Researcher: How can a nanobody grip a mostly helical surface where greasy side chains lie among polar and charged ones, covering the former without stranding the latter? The target is a transposase IS200-like domain-containing protein from Bacteroidota, possibly a single domain of it.

Target: MFITCNSLQNGRNFTATIHQWKQCLTDNRCKDIIIECLQSMVHNKQLELNAFAIMNNHVHIIWQPLGVYPPAQIHSFFTNFTGKQIKNILALHQPTLLEELRFKNLNRVYQIWK

Starting nanobody, numbered sequentially: QVQLQESGGGLVQAGGSLRLSCAVSGIIASLTIEYWYRQAPGKQRELVAIILRSGSTDYADSAKGRFTISRDNTKNTVYLQMDNLKPEDTAVYYCNAPGPYGSYWGQGTQVTVSS

Predicted complex (target, then binder):
Amino acid sequence: MFITCNSLQNGRNFTATIHQWKQCLTDNRCKDIIIECLQSMVHNKQLELNAFAIMNNHVHIIWQPLGVYPPAQIHSFFTNFTGKQIKNILALHQPTLLEELRFKNLNRVYQIWK
Amino acid sequence: QVQLQESGGGLVQAGGSLRLSCAVSGIIASLTIEYWYRQAPGKQRELVAIILRSGSTDYADSAKGRFTISRDNTKNTVYLQMDNLKPEDTAVYYCNAPGPYGSYWGQGTQVTVSS
């Protein structure tokens, strides 16, 4: 899925990959989580969204952080927020796939994004 | 800052119904996702239902067909309608919403289903 929202002139590239390249984003609800996160960040004036593409195992986003938000904080918010919500969707419908992403020797701690 | 407050719990006979409410207060920013969890004595907290900003919903197998999550954006309130309640539904029910600085949790509301 590829969508262009604004001019690409001043955007920053961001790429996030699912841990071990697992196909965790096949469920459209997981894609919706990503879209809703981006929409919320635009609404709250945290970033300007130029374009995005959501694959089943990774995303490409072109965005521009706004105001005093450093790019690293925007990156961390996106991955932490979407990772937690994607984990919850997987737990309901694809628990075997989610188990493949569990940190060894830790109970119920999962790595969604690389 | 966001605060969540559950209400509507109580004691009900098996087969009965309850509607839980989760009032959301604080900074006026639309929450994108809301959850209901529950925790029975001696058990881990488990996810019961999800509602996305779009209105799409999802449920744990134990809740499907009996529980309905909904949201009233004019009241900033999320509901869990629980029908055909069973003794195994006895638990403290929590609403939860993710936010920019971590998850927000309510303090919980007790649901007790007697046989």

Modeller: All the structures and outcomes here are computed predictions, not measurements.

Researcher: What does the mutant A29I/Y35R do? In the binder's CDR1, A29 grazes target N44, while Y35 hydrogen-bonds to target Q85 and N88.

Modeller: The modelled interface deteriorates sharply, leaving no reliable pose. Arginine may be a poor stand-in for the ring, but the two substitutions cannot be separated.

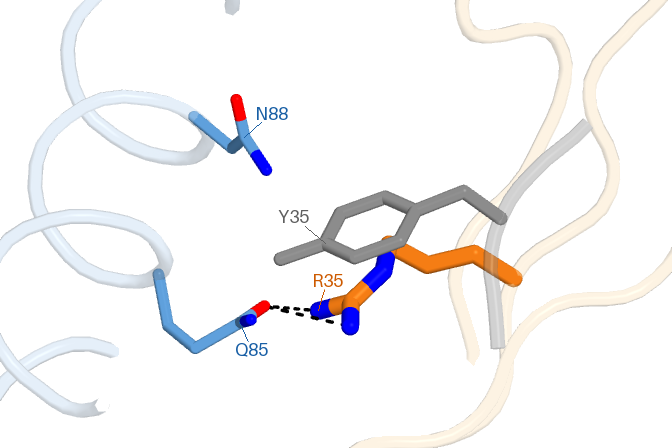
Y35R near target Q85 and N88, with the old side chain gray, the new one orange and target residues blue. These views use one predicted model apiece and draw its polar contacts as dashes; some don't hold up in repeat predictions, and the text doesn't count them.

Researcher: And Y35R/P100L? P100, in CDR3, rests against target F77.

Modeller: This is expected to reduce affinity greatly, and again no dependable pose emerges. The shared Y35R is the suspect, though it is never tried alone.

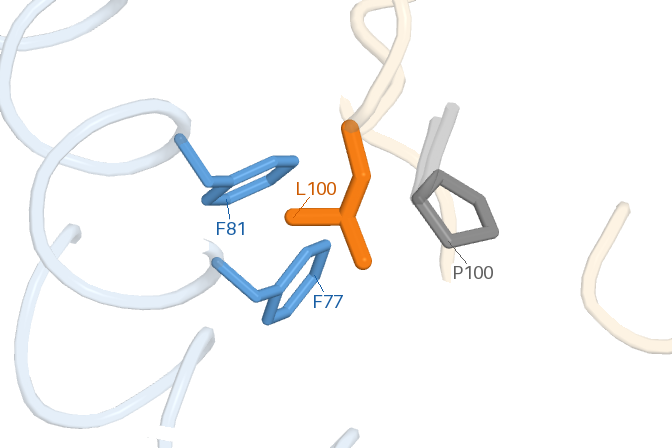
P100L, laid onto the earlier pose, near target F77 and F81.

Researcher: What about Y35H alone, at that Q85 and N88 contact?

Modeller: The modelled interface deteriorates badly, with no trustworthy placement. The shorter histidine may not reach both target amides.

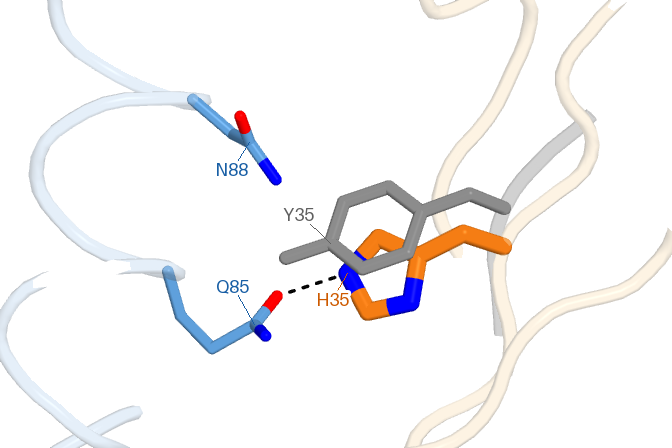
Y35H near target Q85 and N88.

Researcher: How does T32D fare? This CDR1 threonine has no consistent target contact.

Modeller: It is expected to reduce affinity, and the pose becomes uncertain. Repulsion from nearby target E36 is one possibility.

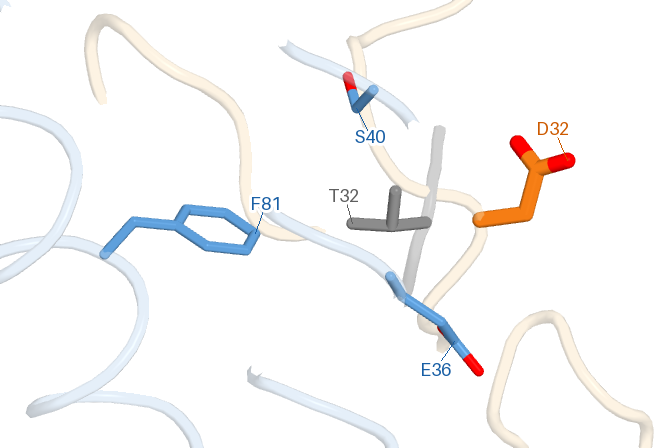
T32D near target E36, S40 and F81.

Researcher: And G99T, where CDR3 just brushes target F77 and F81?

Modeller: The modelled interface improves greatly, making this the running best. T99 itself only grazes F81, and P100 leaves F77, but binder A29 now meets target H43, while binder S56 and the T57 backbone engage target R29. Replacing flexible glycine may steady the loop and reseat the binder.

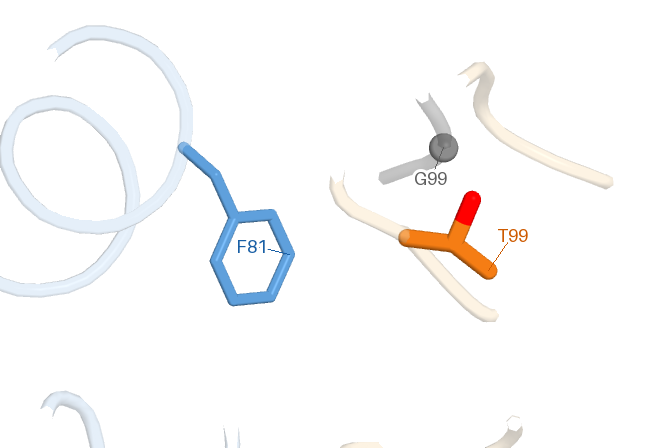
G99T near target F81.

Researcher: With T99 in place, what of Y35W/P98V? Y35 still bonds to target Q85 and N88, and P98 in CDR3 lies against target F81 and Q85.

Modeller: A large loss of affinity is expected, with no credible pose. Tryptophan's bulk or the loss of proline's rigidity could be responsible.

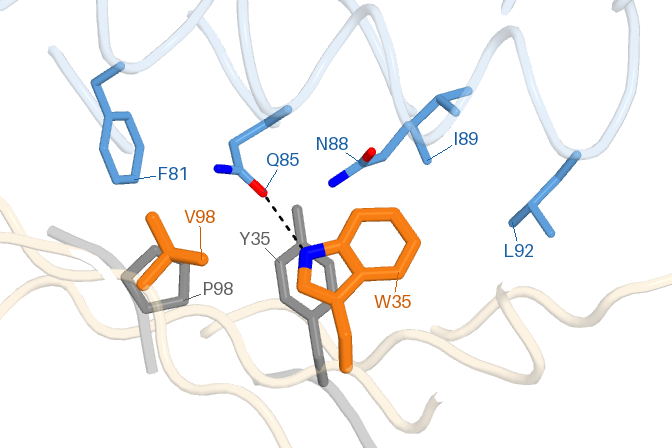
Y35W/P98V near target F81, Q85, N88 and L92.

Researcher: What about T99V, at that light contact with target F81?

Modeller: The modelled interface deteriorates. Valine still grazes F81, but binder Y101 shifts from target Q46 to N80, and binder S56 loses target R29. Since valine matches threonine's shape, the hydroxyl probably matters.

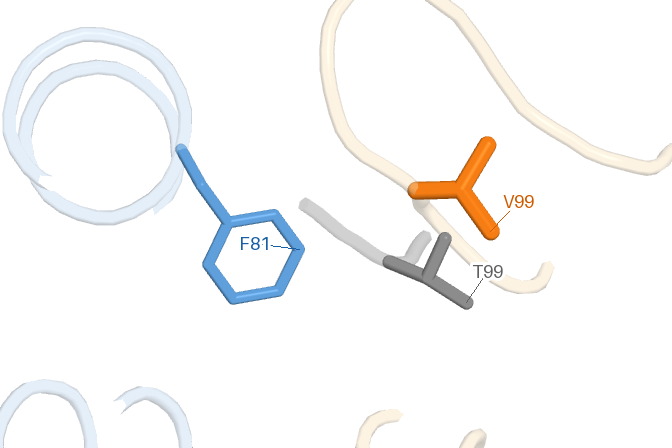
T99V near target F81.

Researcher: And L52F/D58H in CDR2? Both old residues touch target R29, D58 through a salt bridge. D58 also contacts target L92 and hydrogen-bonds to H93.

Modeller: The pair is expected to reduce affinity severely. F52 moves onto target D32, I33 and E36, while H58 keeps only R29. Binder L47 and I50 lose their contacts with target N88 and L92, respectively, suggesting that this edge lifts away. Either substitution could cause that.

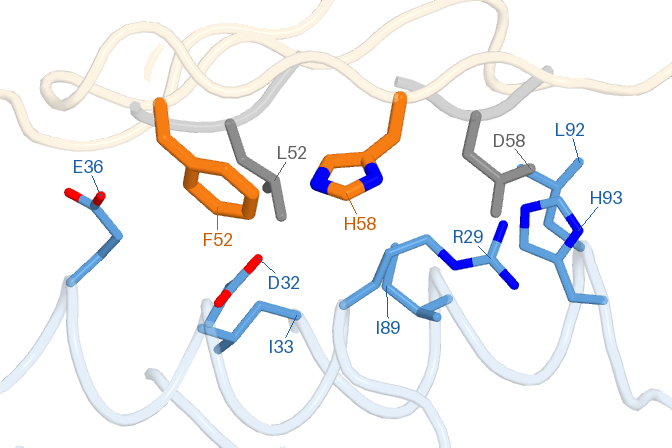
L52F/D58H near target R29, E36, L92 and H93.

Researcher: How does P98L do, replacing the proline against target F81 and Q85?

Modeller: The modelled interface deteriorates drastically, and no pose is convincing. Leucine is also hydrophobic, so proline's compact ring or backbone constraint is probably what counts.

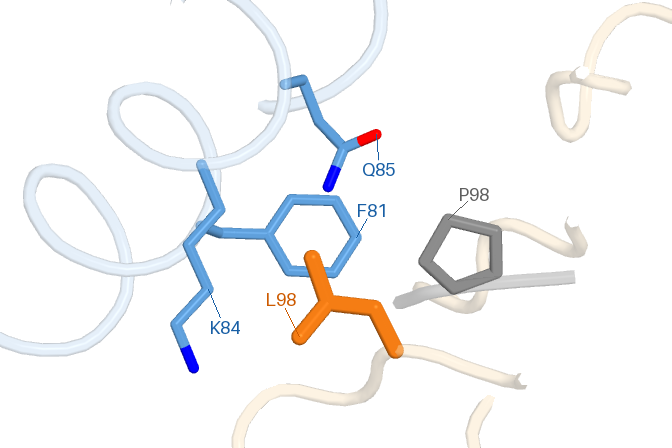
P98L near target F81, K84 and Q85.

Researcher: What if Y35H, at target Q85 and N88, is made on the running best?

Modeller: The modelled interface is essentially unchanged, so Y35 stays. Histidine bonds to Q85 but loses N88. Given the earlier result, T99 seems to make that loss tolerable.

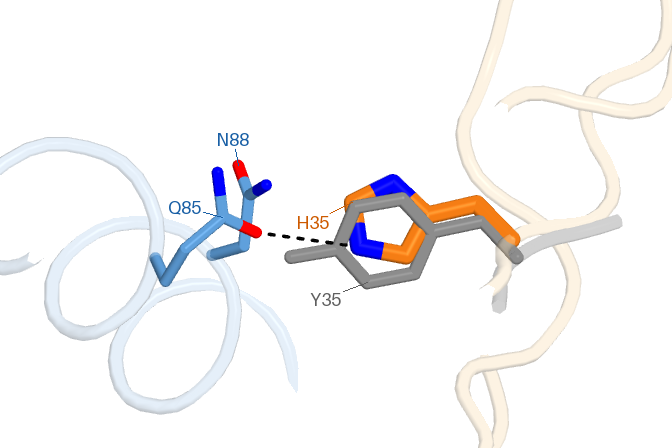
Y35H near target Q85 and N88.

Researcher: And Y59I? This CDR2 tyrosine only skims target L92.

Modeller: Expected affinity holds steady, and the substitution is not kept. I59 hydrogen-bonds to target H93 through its backbone, which needs no particular side chain.

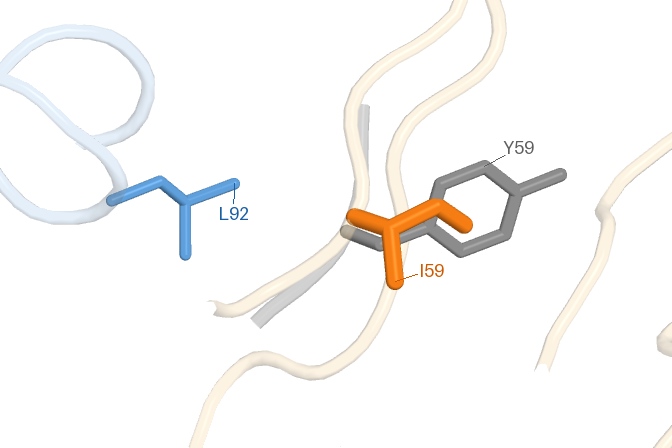
Y59I near target L92.

Researcher: What about Y101T in CDR3? The tyrosine bonds to target Q46 and lies against F77.

Modeller: The modelled interface is much the same, so Y101 remains. Threonine keeps F77, and binder P100 picks up target S40. The Q46 bond appears dispensable.

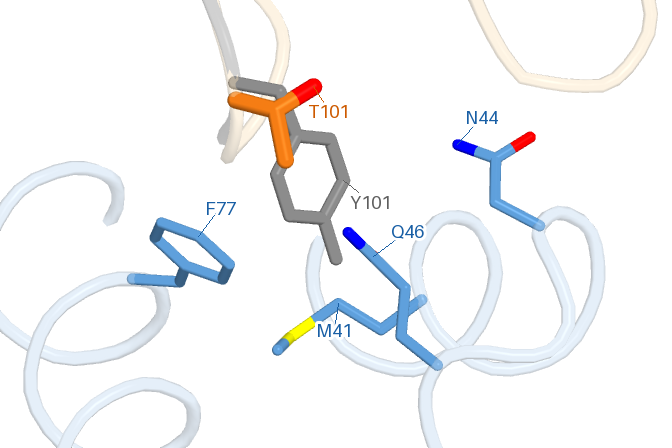
Y101T near target Q46 and F77.

Researcher: And Y59Q, back at the fringe of target L92?

Modeller: No real change in affinity is expected, and Y59 stays. Glutamine also just skims L92, suggesting that this side chain contributes little.

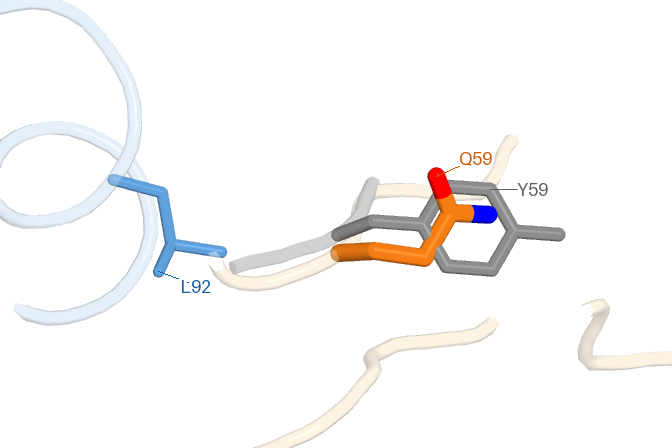
Y59Q near target L92.

Researcher: What does I33Q/P100T do? Binder I33, in CDR1, sits against target F81 and Q85, and P100 now touches F81 too.

Modeller: The modelled interface deteriorates steeply, without a reliable pose. Both substitutions put polar groups by an aromatic ring, a plausible cost, though their shares are unknown.

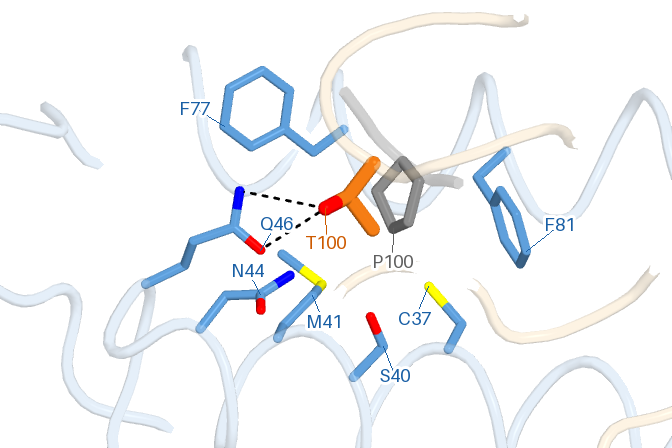
P100T near target M41, F77 and F81.

Researcher: How about T99S, beside target F81?

Modeller: Expected affinity is about level, so T99 stays. Serine grazes F81 too, although binder D58 loses its packing against target H93. Alongside valine, this suggests that polarity matters more than the methyl group.

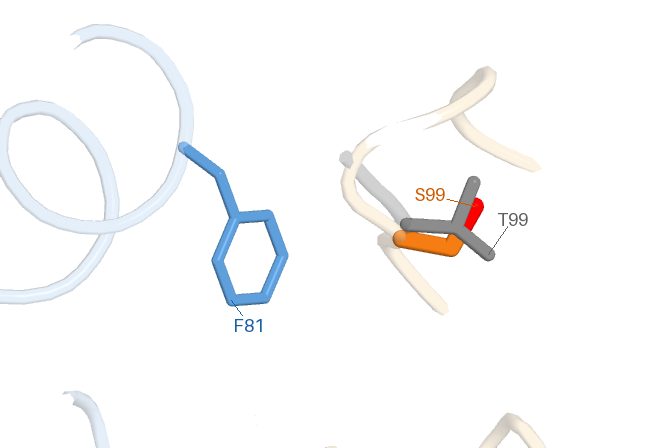
T99S near target F81.

Researcher: And S30D? This CDR1 serine lightly touches target S40, H43 and N44.

Modeller: It is expected to enhance affinity and joins T99 in the running best. D30 merely brushes H43, while binder I33 gains target I33 and binder I50 gains target I89. The aspartate's own contacts do not explain the gain.

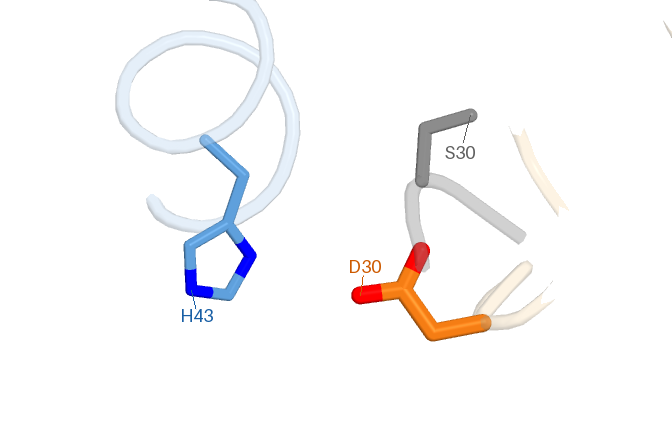
S30D near target H43, with the old binder laid onto the new pose.

Researcher: What about D58L/P100Y? Here D58 contacts target L92 and bonds to H93, while P100 touches target M41 and F81.

Modeller: The modelled interface improves, and both enter the running best. L58 nestles against target R29, I89, L92 and H93. Y100 spans target S40, M41, Q46, F77 and F81 and hydrogen-bonds to N44. Binder D30 and Y37 also gain bonds to target S40 and N88, respectively. Covering more nonpolar surface probably helps, but neither substitution can be credited alone.

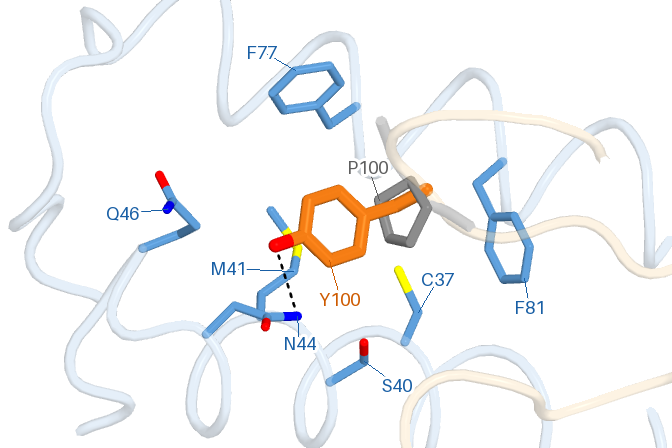
P100Y near target M41, N44, F77 and F81.

Researcher: And I50W/L52I in CDR2? I50 lies against target N88, I89 and L92, and L52 against target R29.

Modeller: A steep fall in affinity is expected. W50 retains only I89, and I52 shifts to target D32, I33 and E36. Binder R53 gains a salt bridge to E36, but those new D30 and Y37 bonds vanish. Tryptophan may be too bulky, though both mutants altering L52 show the same shift.

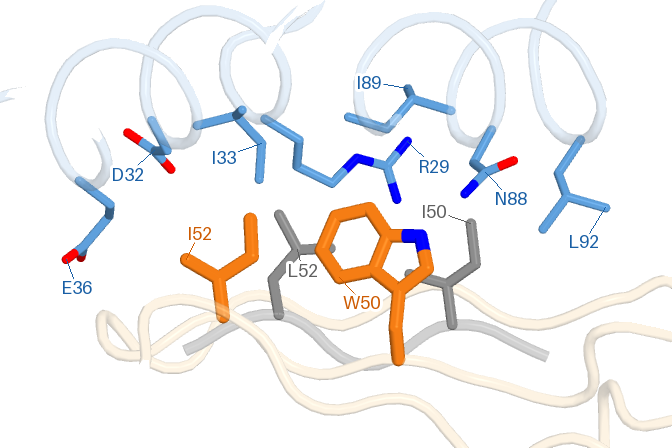
I50W/L52I near target R29, E36, I89 and L92.

Researcher: What of D30G/T99N? D30 now bonds to target S40 and N44, and T99 still grazes F81.

Modeller: The modelled interface holds about even, and neither is kept. G30 has no lasting contact, N99 grazes F81, and binder Y101 gains target Y69 and F77. D30's bonds seem dispensable here, unless the asparagine compensates.

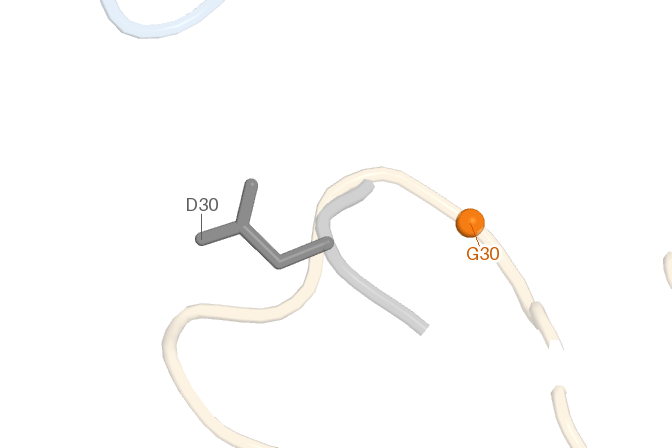
D30G, with the old binder laid onto the new pose and no target residue close enough to draw.

Researcher: Which design is best overall?

Modeller: It is S30D/D58L/G99T/P100Y, which has a confidently modelled interface and is expected to enhance affinity greatly over the start: QVQLQESGGGLVQAGGSLRLSCAVSGIIADLTIEYWYRQAPGKQRELVAIILRSGSTLYADSAKGRFTISRDNTKNTVYLQMDNLKPEDTAVYYCNAPTYYGSYWGQGTQVTVSS

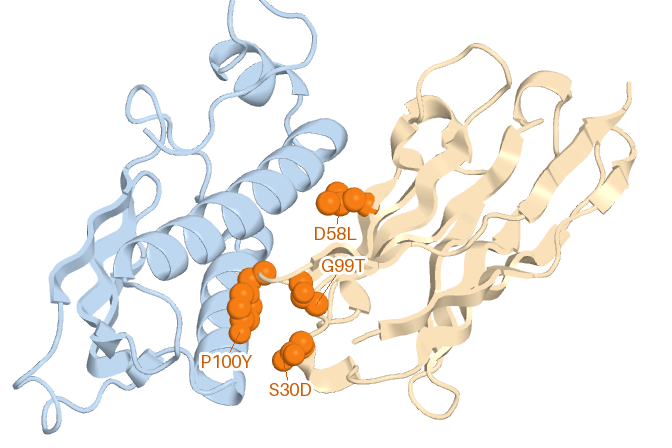
The final complex, with the target pale blue, the binder pale orange and the changed side chains as orange spheres.

Researcher: What does this target want from a binder?

Modeller: The predictions favor nonpolar cover for two patches, with hydrogen bonds alongside. Around target M41, F77 and F81, they favor proline at binder 98 and tyrosine at 100. Around target R29, I89 and L92, they favor aliphatic side chains: binder L47, I50, L52 and L58. Between the patches, binder I33 meets target Q85, and Y35 bonds to Q85 and N88. The support for binder I33, I50, L52, L58 and Y100 comes from paired substitutions, and L47 is never varied.

Binder 99 favors a small polar residue over glycine or valine, probably to shape the loop. Aspartate at 30 helps but may be replaceable, and 59 and 101 are tolerant. The predictions argue against replacing P98 or putting aspartate at 32 and, less certainly, against arginine or tryptophan at 35, larger rings at 50 and 52, and polar replacements for binder I33.